How binder edits play out on a helical face of a monooxygenase: a nanobody worked example

The residue that gives this site its character is a lysine on a target helix, with a nanobody tryptophan, tyrosine and aspartate all gathered around it. The target is a monooxygenase, and the binder is a 114-residue nanobody (VHH). All structures and binding outcomes here come from computation, and nobody has measured them in a lab.

Target sequence: MQAQLITYQLKDISQAEYLKQMVEPDAPIIAKVQGLISKTWLTDVAKNTFGGFYLWENKAAMDNFMHSDLVKAVVSRPYVTNVSSVDFEVNERASQITRGIPLMSSAANA
Starting nanobody: QVQLQESGGGLVQAGGSLRLSCAASGSISSAKYVGWYRQAPGKQREFVAISIGGSTHYAGSVKGRFTISRDNAKNTVYLQMNSLEPEDTAVYYCNVWRGGVDYWGQGTQVTVSA

Modelled complex:
């Protein structure tokens, strides 16, 4: 299991247009990415910093996303700048204790 | 249009180093996505390293050994390859994504002998 923090800054776009042009259309597309467990969307308007915290089934799924046409298109939008990506292996045992793996359910275990 | 030409490949012994260069004939200063890929005989092309805006991302098999960089003034992308292993033997391709299109170089052969 791999965790990833992607951040970026915005230029020459309003918050309303960012939500309409990027967040709203991209969320349902990203939800269908193979091997994605979850994405938490992150916002800090005061620091002009936005992004997501991703959980991936494995590093291969994260790597496939990072060289996908989706990511290529997103990072090339004229209003997206200063993209950063850092990733970590997940301590799954500890993360389960603190409920850091959000897709676990009793039905999935049956 | 962007035309890409790789250079710096060759034969090297395990533990050695190579620096690959990719010269672009068109401007790449606005391209936010550049990368290196490789293809071993009988295998699919695999990702090696990408530069996304101001950040870099590497395949697990090369992380800590390879470094992608770029010099926009020279329209050139680099791959520094250290601590080479026989498993790194492949044709290495430069990639630039711009305007919805992937541009690829013709590739440069890297052969790592035991």
């Amino acid at each position: 299991m791999q965790a990833q923090l992607i951040t970026y800054q915005l230029k020459d776009i309003s918050q309303a247009e960012y939500l309409k042009q990027m967040v709203e259309p991209d969320a349902p597309i990203i939800a269908k990415v193979q091997g994605l467990i979850s994405k938490t969307w992150l916002t800090d308007v005061a620091k002009n910093t936005f992004g997501g915290f991703y959980l991936w089934e494995n590093k291969a799924a994260m790597d496939n996303f990072m060289h996908s046409d989706l990511v290529k298109a997103v990072v090339s939008r004229p209003y997206v700048t200063n993209v950063s990506s850092v990733d970590f292996e997940v301590n799954e045992r500890a993360s389960q204790i603190t409920r850091g793996i959000p897709l676990m359910s009793s039905a999935a275990n049956a | 249009q962007v035309q890409l030409q790789e250079s710096g490949g060759g034969l090297v012994q395990a533990g050695g180093s190579l620096r690959l260069s990719c010269a672009a004939s068109g401007s790449i200063s606005s391209a936010k996505y550049v990368g290196w890929y490789r293809q071993a005989p009988g295998k699919q092309r695999e990702f090696v390293a990408i530069s996304i805006g101001g950040s870099t991302h590497y395949a697990g098999s090369v992380k800590g050994r390879f470094t992608i960089s770029r010099d926009n003034a020279k329209n050139t992308v680099y791959l520094q390859m250290n601590s080479l292993e026989p498993e790194d033997t492949a044709v290495y391709y430069c990639n630039v994504w711009r305007g919805g299109v992937d541009y690829w170089g013709q590739g440069t052969q890297v052969t790592v002998s035991a």

Numbering runs straight along each chain. That lysine is target K72. In the starting model, binder W97 and Y33 pack against it and binder D102 forms a salt bridge with it, while lying close to target D69, a like charge. Nearby, binder I50 and I52 cover a greasy strip (target M66, V75, V83), binder H57 hydrogen-bonds to target D63, and binder S55 meets target S84 and S85. Each variant below was built on the current lead, meaning the best design up to that point.

1. I52T: a much worse binder, by prediction, so the starting design stayed the lead. I52 is in CDR2 and packed on target V75 and V83. With threonine there, the model could not settle on a reliable placement. The likely reason is that threonine is smaller and more polar, a poor replacement for isoleucine against two valines.

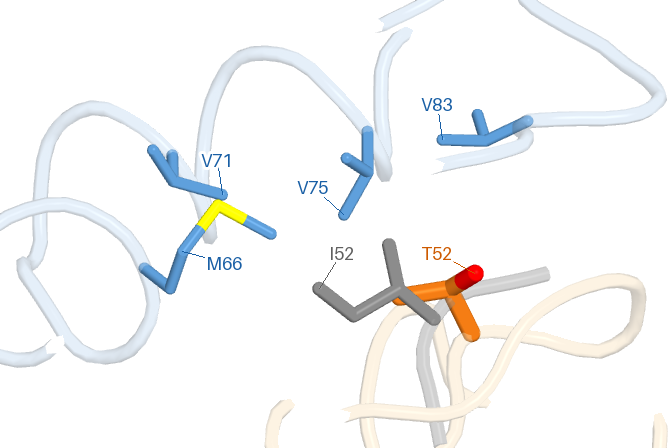
Binder I52T, old side chain gray and new one orange, laid onto the earlier design's pose, with target M66, V71, V75 and V83 in blue. Here and below, any dashes link polar atoms that lie close in one sampled model; the text goes by what most predictions agree on, which may be fewer bonds.

2. Our model suggests that S55A + H57Y + Y58H, all in CDR2, hinders recognition of the target, so the lead was unchanged. A55 still touched target S84 but lost the serine side chain's hydrogen bond to the backbone of S85. Y57 kept the hydrogen bond to target D63 and added packing on it. H58 lost the backbone hydrogen bond to target K59, and binder K63 gained a salt bridge with target D87. The lost hydrogen bonds may have outweighed the gains, but the three edits can't be separated.

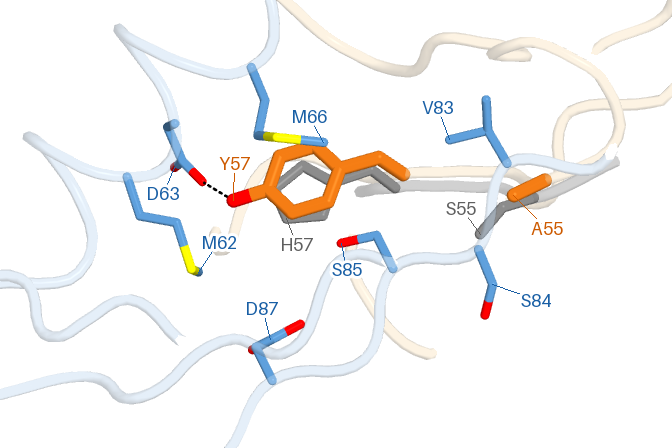
Binder H57Y and S55A beside target M62, D63, M66, V83, S84, S85 and D87.

3. For the binder in complex with the target, the S55N + Y58R variant is predicted to be a strongly affinity-reducing change, and it was dropped. The lead used S55 to reach target S84 and S85, and the backbone of Y58 to hold target K59. Neither new side chain could be placed with confidence. Asparagine is polar like serine but larger, so size may matter here, though Y58R could equally be to blame.

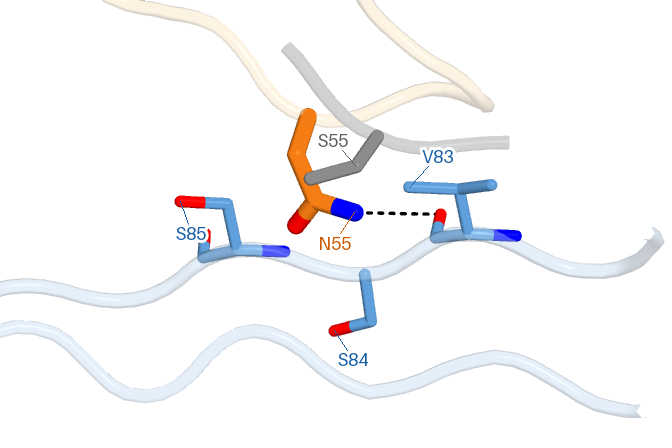
Binder S55N beside target V83, S84 and S85.

4. Swap in I50T + S55W + A59H and the binder is predicted to end up binding much like the current lead, which was kept. T50 gave up I50's packing on target M66 for a hydrogen bond and packing on H67. W55 kept the hydrogen bond to the backbone of S85 and spread over M66, S84 and S85. H59 made no lasting contact, and the backbone bond from Y58 to K59 was lost. Gains and losses probably cancelled out.

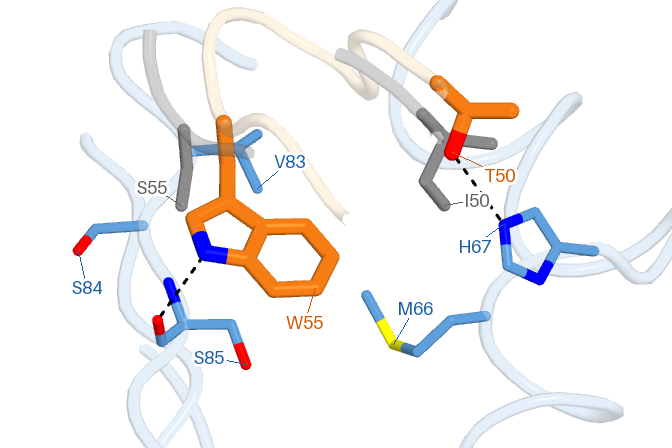
Binder S55W and I50T beside target M66, H67, V83, S84 and S85.

5. Variant A31V is annotated as affinity-enhancing, on prediction only, and it became the current lead. Residue 31 is in CDR1, and neither the alanine nor the valine touched the target in any steady way. The contacts therefore don't explain the gain. An indirect effect on the loop is possible, but nothing here shows one.

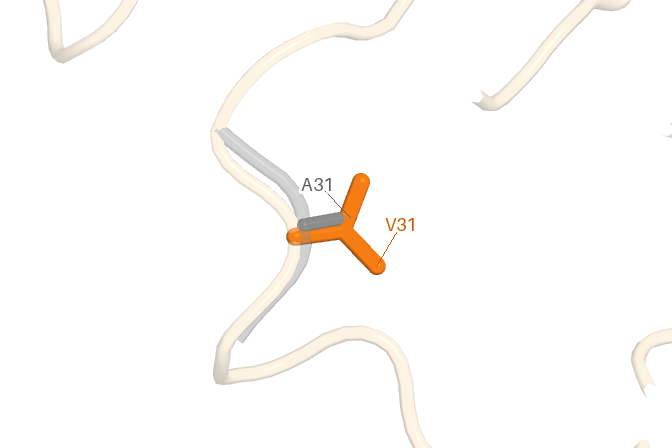
Binder A31V, with no target residue close enough to be drawn.

6. In the presence of Y33F + I50L, predicted binding to the target appears enhanced, and both edits joined A31V in the lead. F33, in CDR1, kept its ring on target K72 and packed on H67, while its contact with V75 dropped out. L50 held on to M66 and added H67, and binder I52 also picked up M66. K32 lost a hydrogen bond to the backbone of R77. The extra nonpolar contact plausibly helped, but the two edits share the credit.

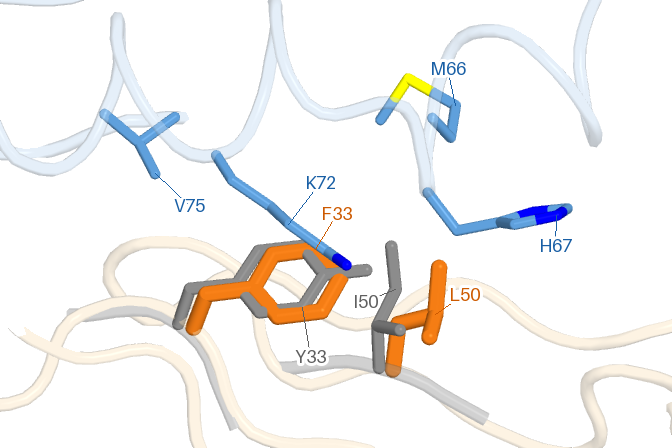
Binder Y33F and I50L beside target M66, H67, K72 and V75.

7. I52M + G54I + H57R: a far worse binder, by prediction, and the lead held. I52 had been packing on target M66 and V75, G54 was only grazing V83, and H57 was bonded to D63 and packed on M62 and M66. None of the three replacements had a trustworthy position. Arginine's charge should suit D63, so the bulk added at G54 or the change at I52 may be the problem, but this variant can't say which.

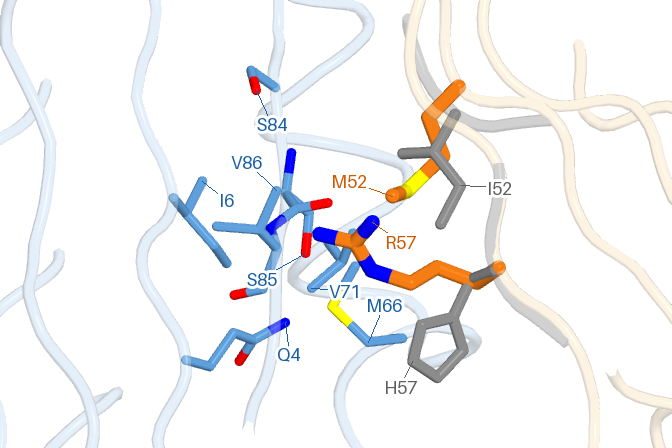
Binder H57R and I52M laid onto the earlier design's pose, with target Q4, I6, M66, V71, S84, S85 and V86.

8. Our model suggests that F33D + G53Q + Y58L badly hinders recognition of the target, so the lead didn't change. F33 had covered target H67 and K72, G53 sat lightly by N82 and V83, and the Y58 backbone held K59. The model found no dependable pose for the new residues. Aspartate could attract K72, but it has no ring to cover the surface that F33 covered, which may be part of the loss.

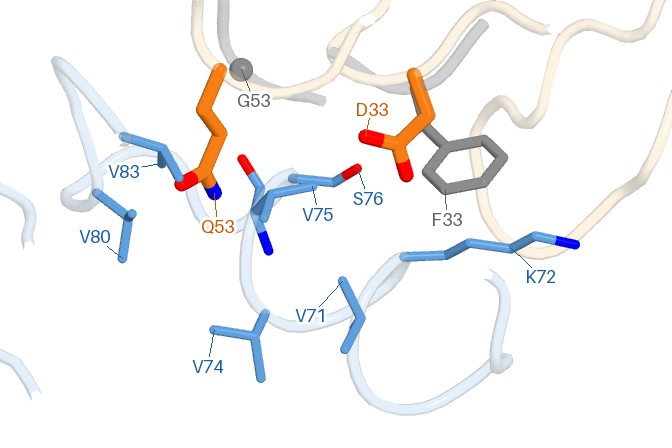
Binder F33D and G53Q laid onto the earlier design's pose, with target V71, K72, V74, V75, S76, V80 and V83.

9. For the binder in complex with the target, the F33D + I52D + W97Q variant is predicted to be a severely affinity-reducing change, and it was discarded. It replaced three nonpolar side chains: F33 on target H67 and K72, I52 on M66 and V75, and W97, from CDR3, on K72, A73 and S76. The new contacts could not be modelled reliably. Losing that much greasy and aromatic surface is a reasonable explanation, with no way to rank the three.

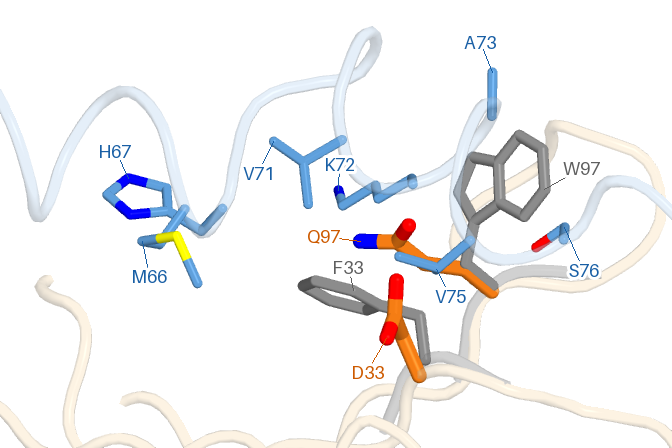
Binder F33D and W97Q laid onto the earlier design's pose, with target M66, H67, V71, K72, A73, V75 and S76.

10. Swap in G54H and the binder is predicted to end up much weaker than the current lead, which stayed put. This is a single edit, so the blame is clear. G54 barely reached target V83, whereas H54 packed on N82. Meanwhile binder K32 lost S76 and I52 lost M66. A side chain where glycine had none may have cost the neighbors more than it brought.

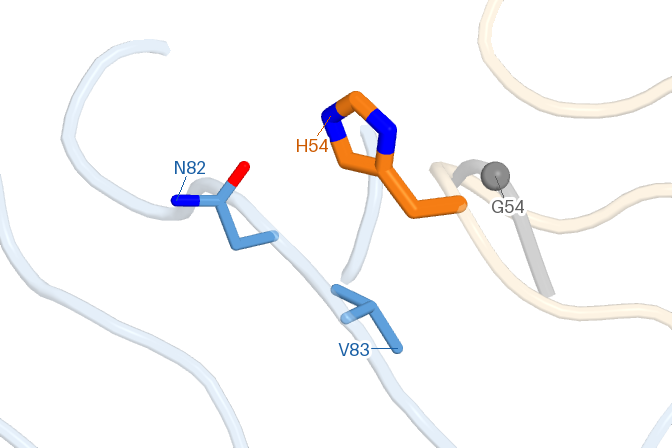
Binder G54H beside target N82 and V83.

11. Variant L50F + S55K + Y58W is annotated as strongly affinity-lowering, again a prediction, and the lead was kept. L50 had packed on target M66 and H67, S55 had bonded to the backbone of S85, and the Y58 backbone had held K59. All three new side chains were left without a believable placement. Phenylalanine is bulkier than leucine, and lysine brings a charge, so either could hurt, but the edits came as a set.

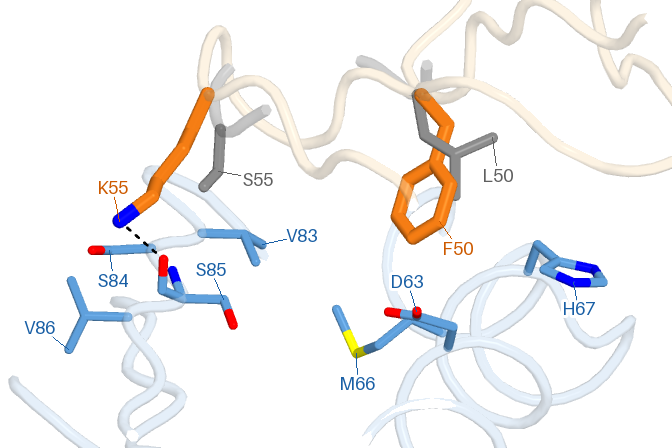
Binder S55K and L50F beside target D63, M66, H67, V83, S84, S85 and V86.

12. In the presence of S55F, predicted binding to the target appears greatly diminished, and the lead remained. On paper the contacts look good: F55 packed on target M66, S84 and S85, and K32 gained hydrogen bonds to the backbones of V75 and R77. Against that, the serine's hydrogen bond to S85 was gone, and I52 swapped M66 for V83. The contacts alone don't account for so large a drop.

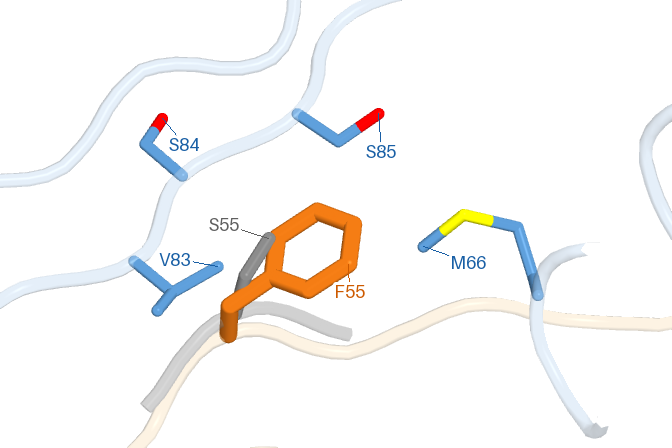
Binder S55F beside target M66, V83, S84 and S85.

13. K32R + I52K + S55R: a far worse binder, by prediction, with no change of lead. K32 had packed on target V75 and S76, I52 on M66 and V75, and S55 on S84. The model gave no firm position for any replacement. K32R keeps its charge, while I52K puts a new one against greasy residues, which is the more obvious suspect, though unproven.

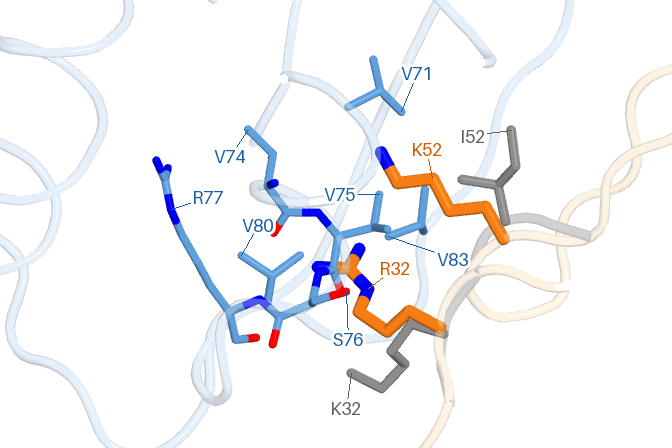
Binder I52K and K32R laid onto the earlier design's pose, with target V71, V74, V75, S76, R77, V80 and V83.

14. Our model suggests that G53A strongly hinders recognition of the target, so the lead stood. A53 packed on target V83, K32 regained its bond to the backbone of R77, and framework Y37 touched H67, but I52 lost M66. One methyl group is a tiny change, and the contacts don't fully explain the cost. Perhaps this spot has little room for any side chain.

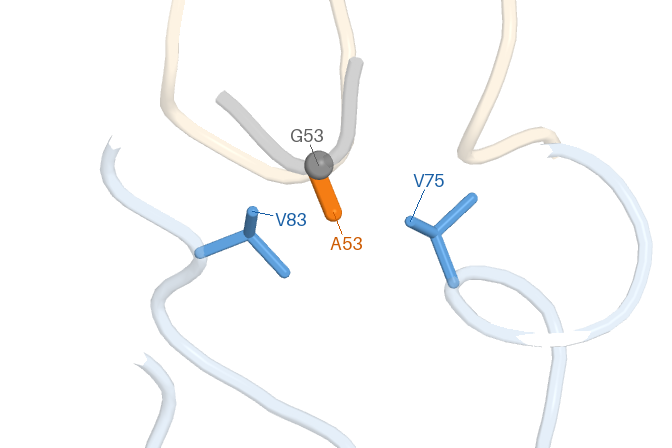
Binder G53A beside target V75 and V83.

15. For the binder in complex with the target, the S55F + H57Y variant is predicted to be an affinity-neutral change, so the lead was retained. F55 again covered target M66, S84 and S85, and I52 again lost M66. Y57 kept the hydrogen bond to D63 and packed on M62, D63 and M66. Since S55F alone fared far worse, H57Y appears to make up for it, perhaps through its larger aromatic surface.

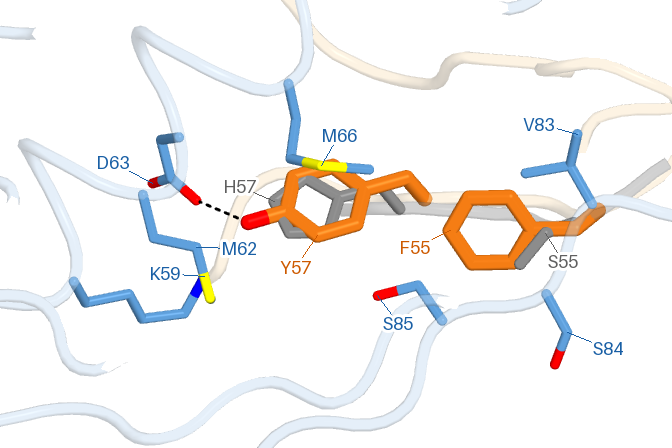
Binder H57Y and S55F beside target K59, M62, D63, M66, V83, S84 and S85.

16. Swap in V34L + S55F + H57Y and the binder is predicted to end up stronger than the current lead, so all three edits were carried forward. F55 packed on target S84 and S85, Y57 bonded to D63 and packed on D63 and M66, and F33 regained V75, while L50 lost M66. Compared with the previous variant, the only addition is V34L, in CDR1. L34 doesn't touch the target, so its benefit is presumably indirect.

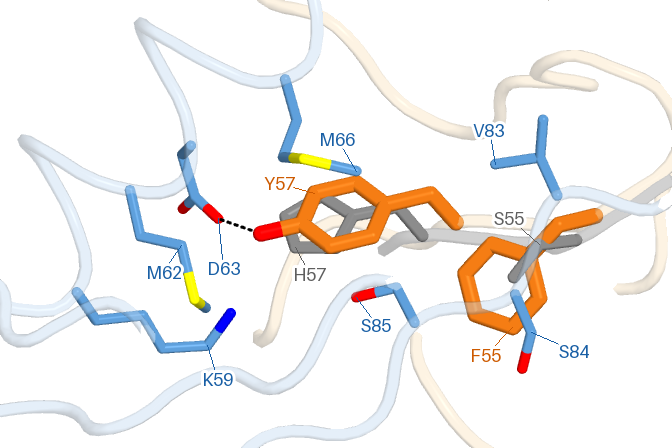
Binder H57Y and S55F beside target K59, M62, D63, M66, V83, S84 and S85.

That last variant is the overall best, carrying A31V, Y33F, V34L, I50L, S55F and H57Y, and it is predicted to bind far better than the starting design.

Final design: QVQLQESGGGLVQAGGSLRLSCAASGSISSVKFLGWYRQAPGKQREFVALSIGGFTYYAGSVKGRFTISRDNAKNTVYLQMNSLEPEDTAVYYCNVWRGGVDYWGQGTQVTVSA

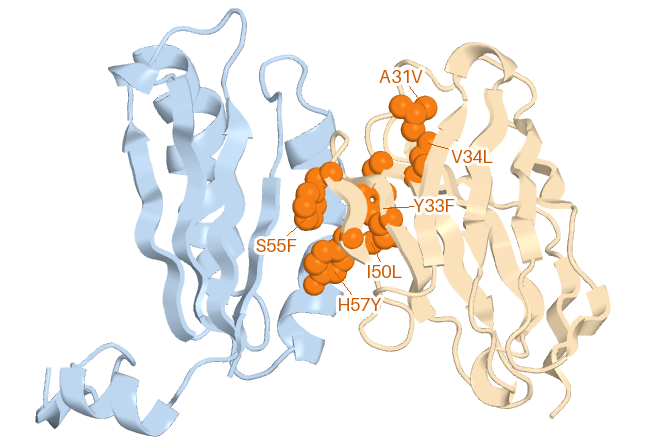
The whole final complex, target pale blue and binder pale orange, with the side chains that differ from the start as orange spheres.

So what does this target want from a binder? The predictions favor an aromatic at binder 33 and tryptophan at 97 around target K72, with D102 supplying the opposite charge. Aspartate at 33 and glutamine at 97 appeared only in failing combinations, so that advice is tentative. Keep isoleucine at 52 against M66 and V75: threonine alone was very costly, and M, D and K all sat in losing sets. Position 50 looks more forgiving, with leucine in the best design.

At 57, favor a side chain that can hydrogen-bond to D63 and also pack, as tyrosine does. Position 55 depends on its partners: phenylalanine looked poor alone, neutral with H57Y, and part of a gain once V34L was added. Leave G53 and G54 as glycine, since even alanine at 53 was predicted to hurt badly. Y58 is best left alone too, though its replacements were never tested singly. Finally, don't ignore residues that miss the target: A31V and V34L were both predicted to help without touching it.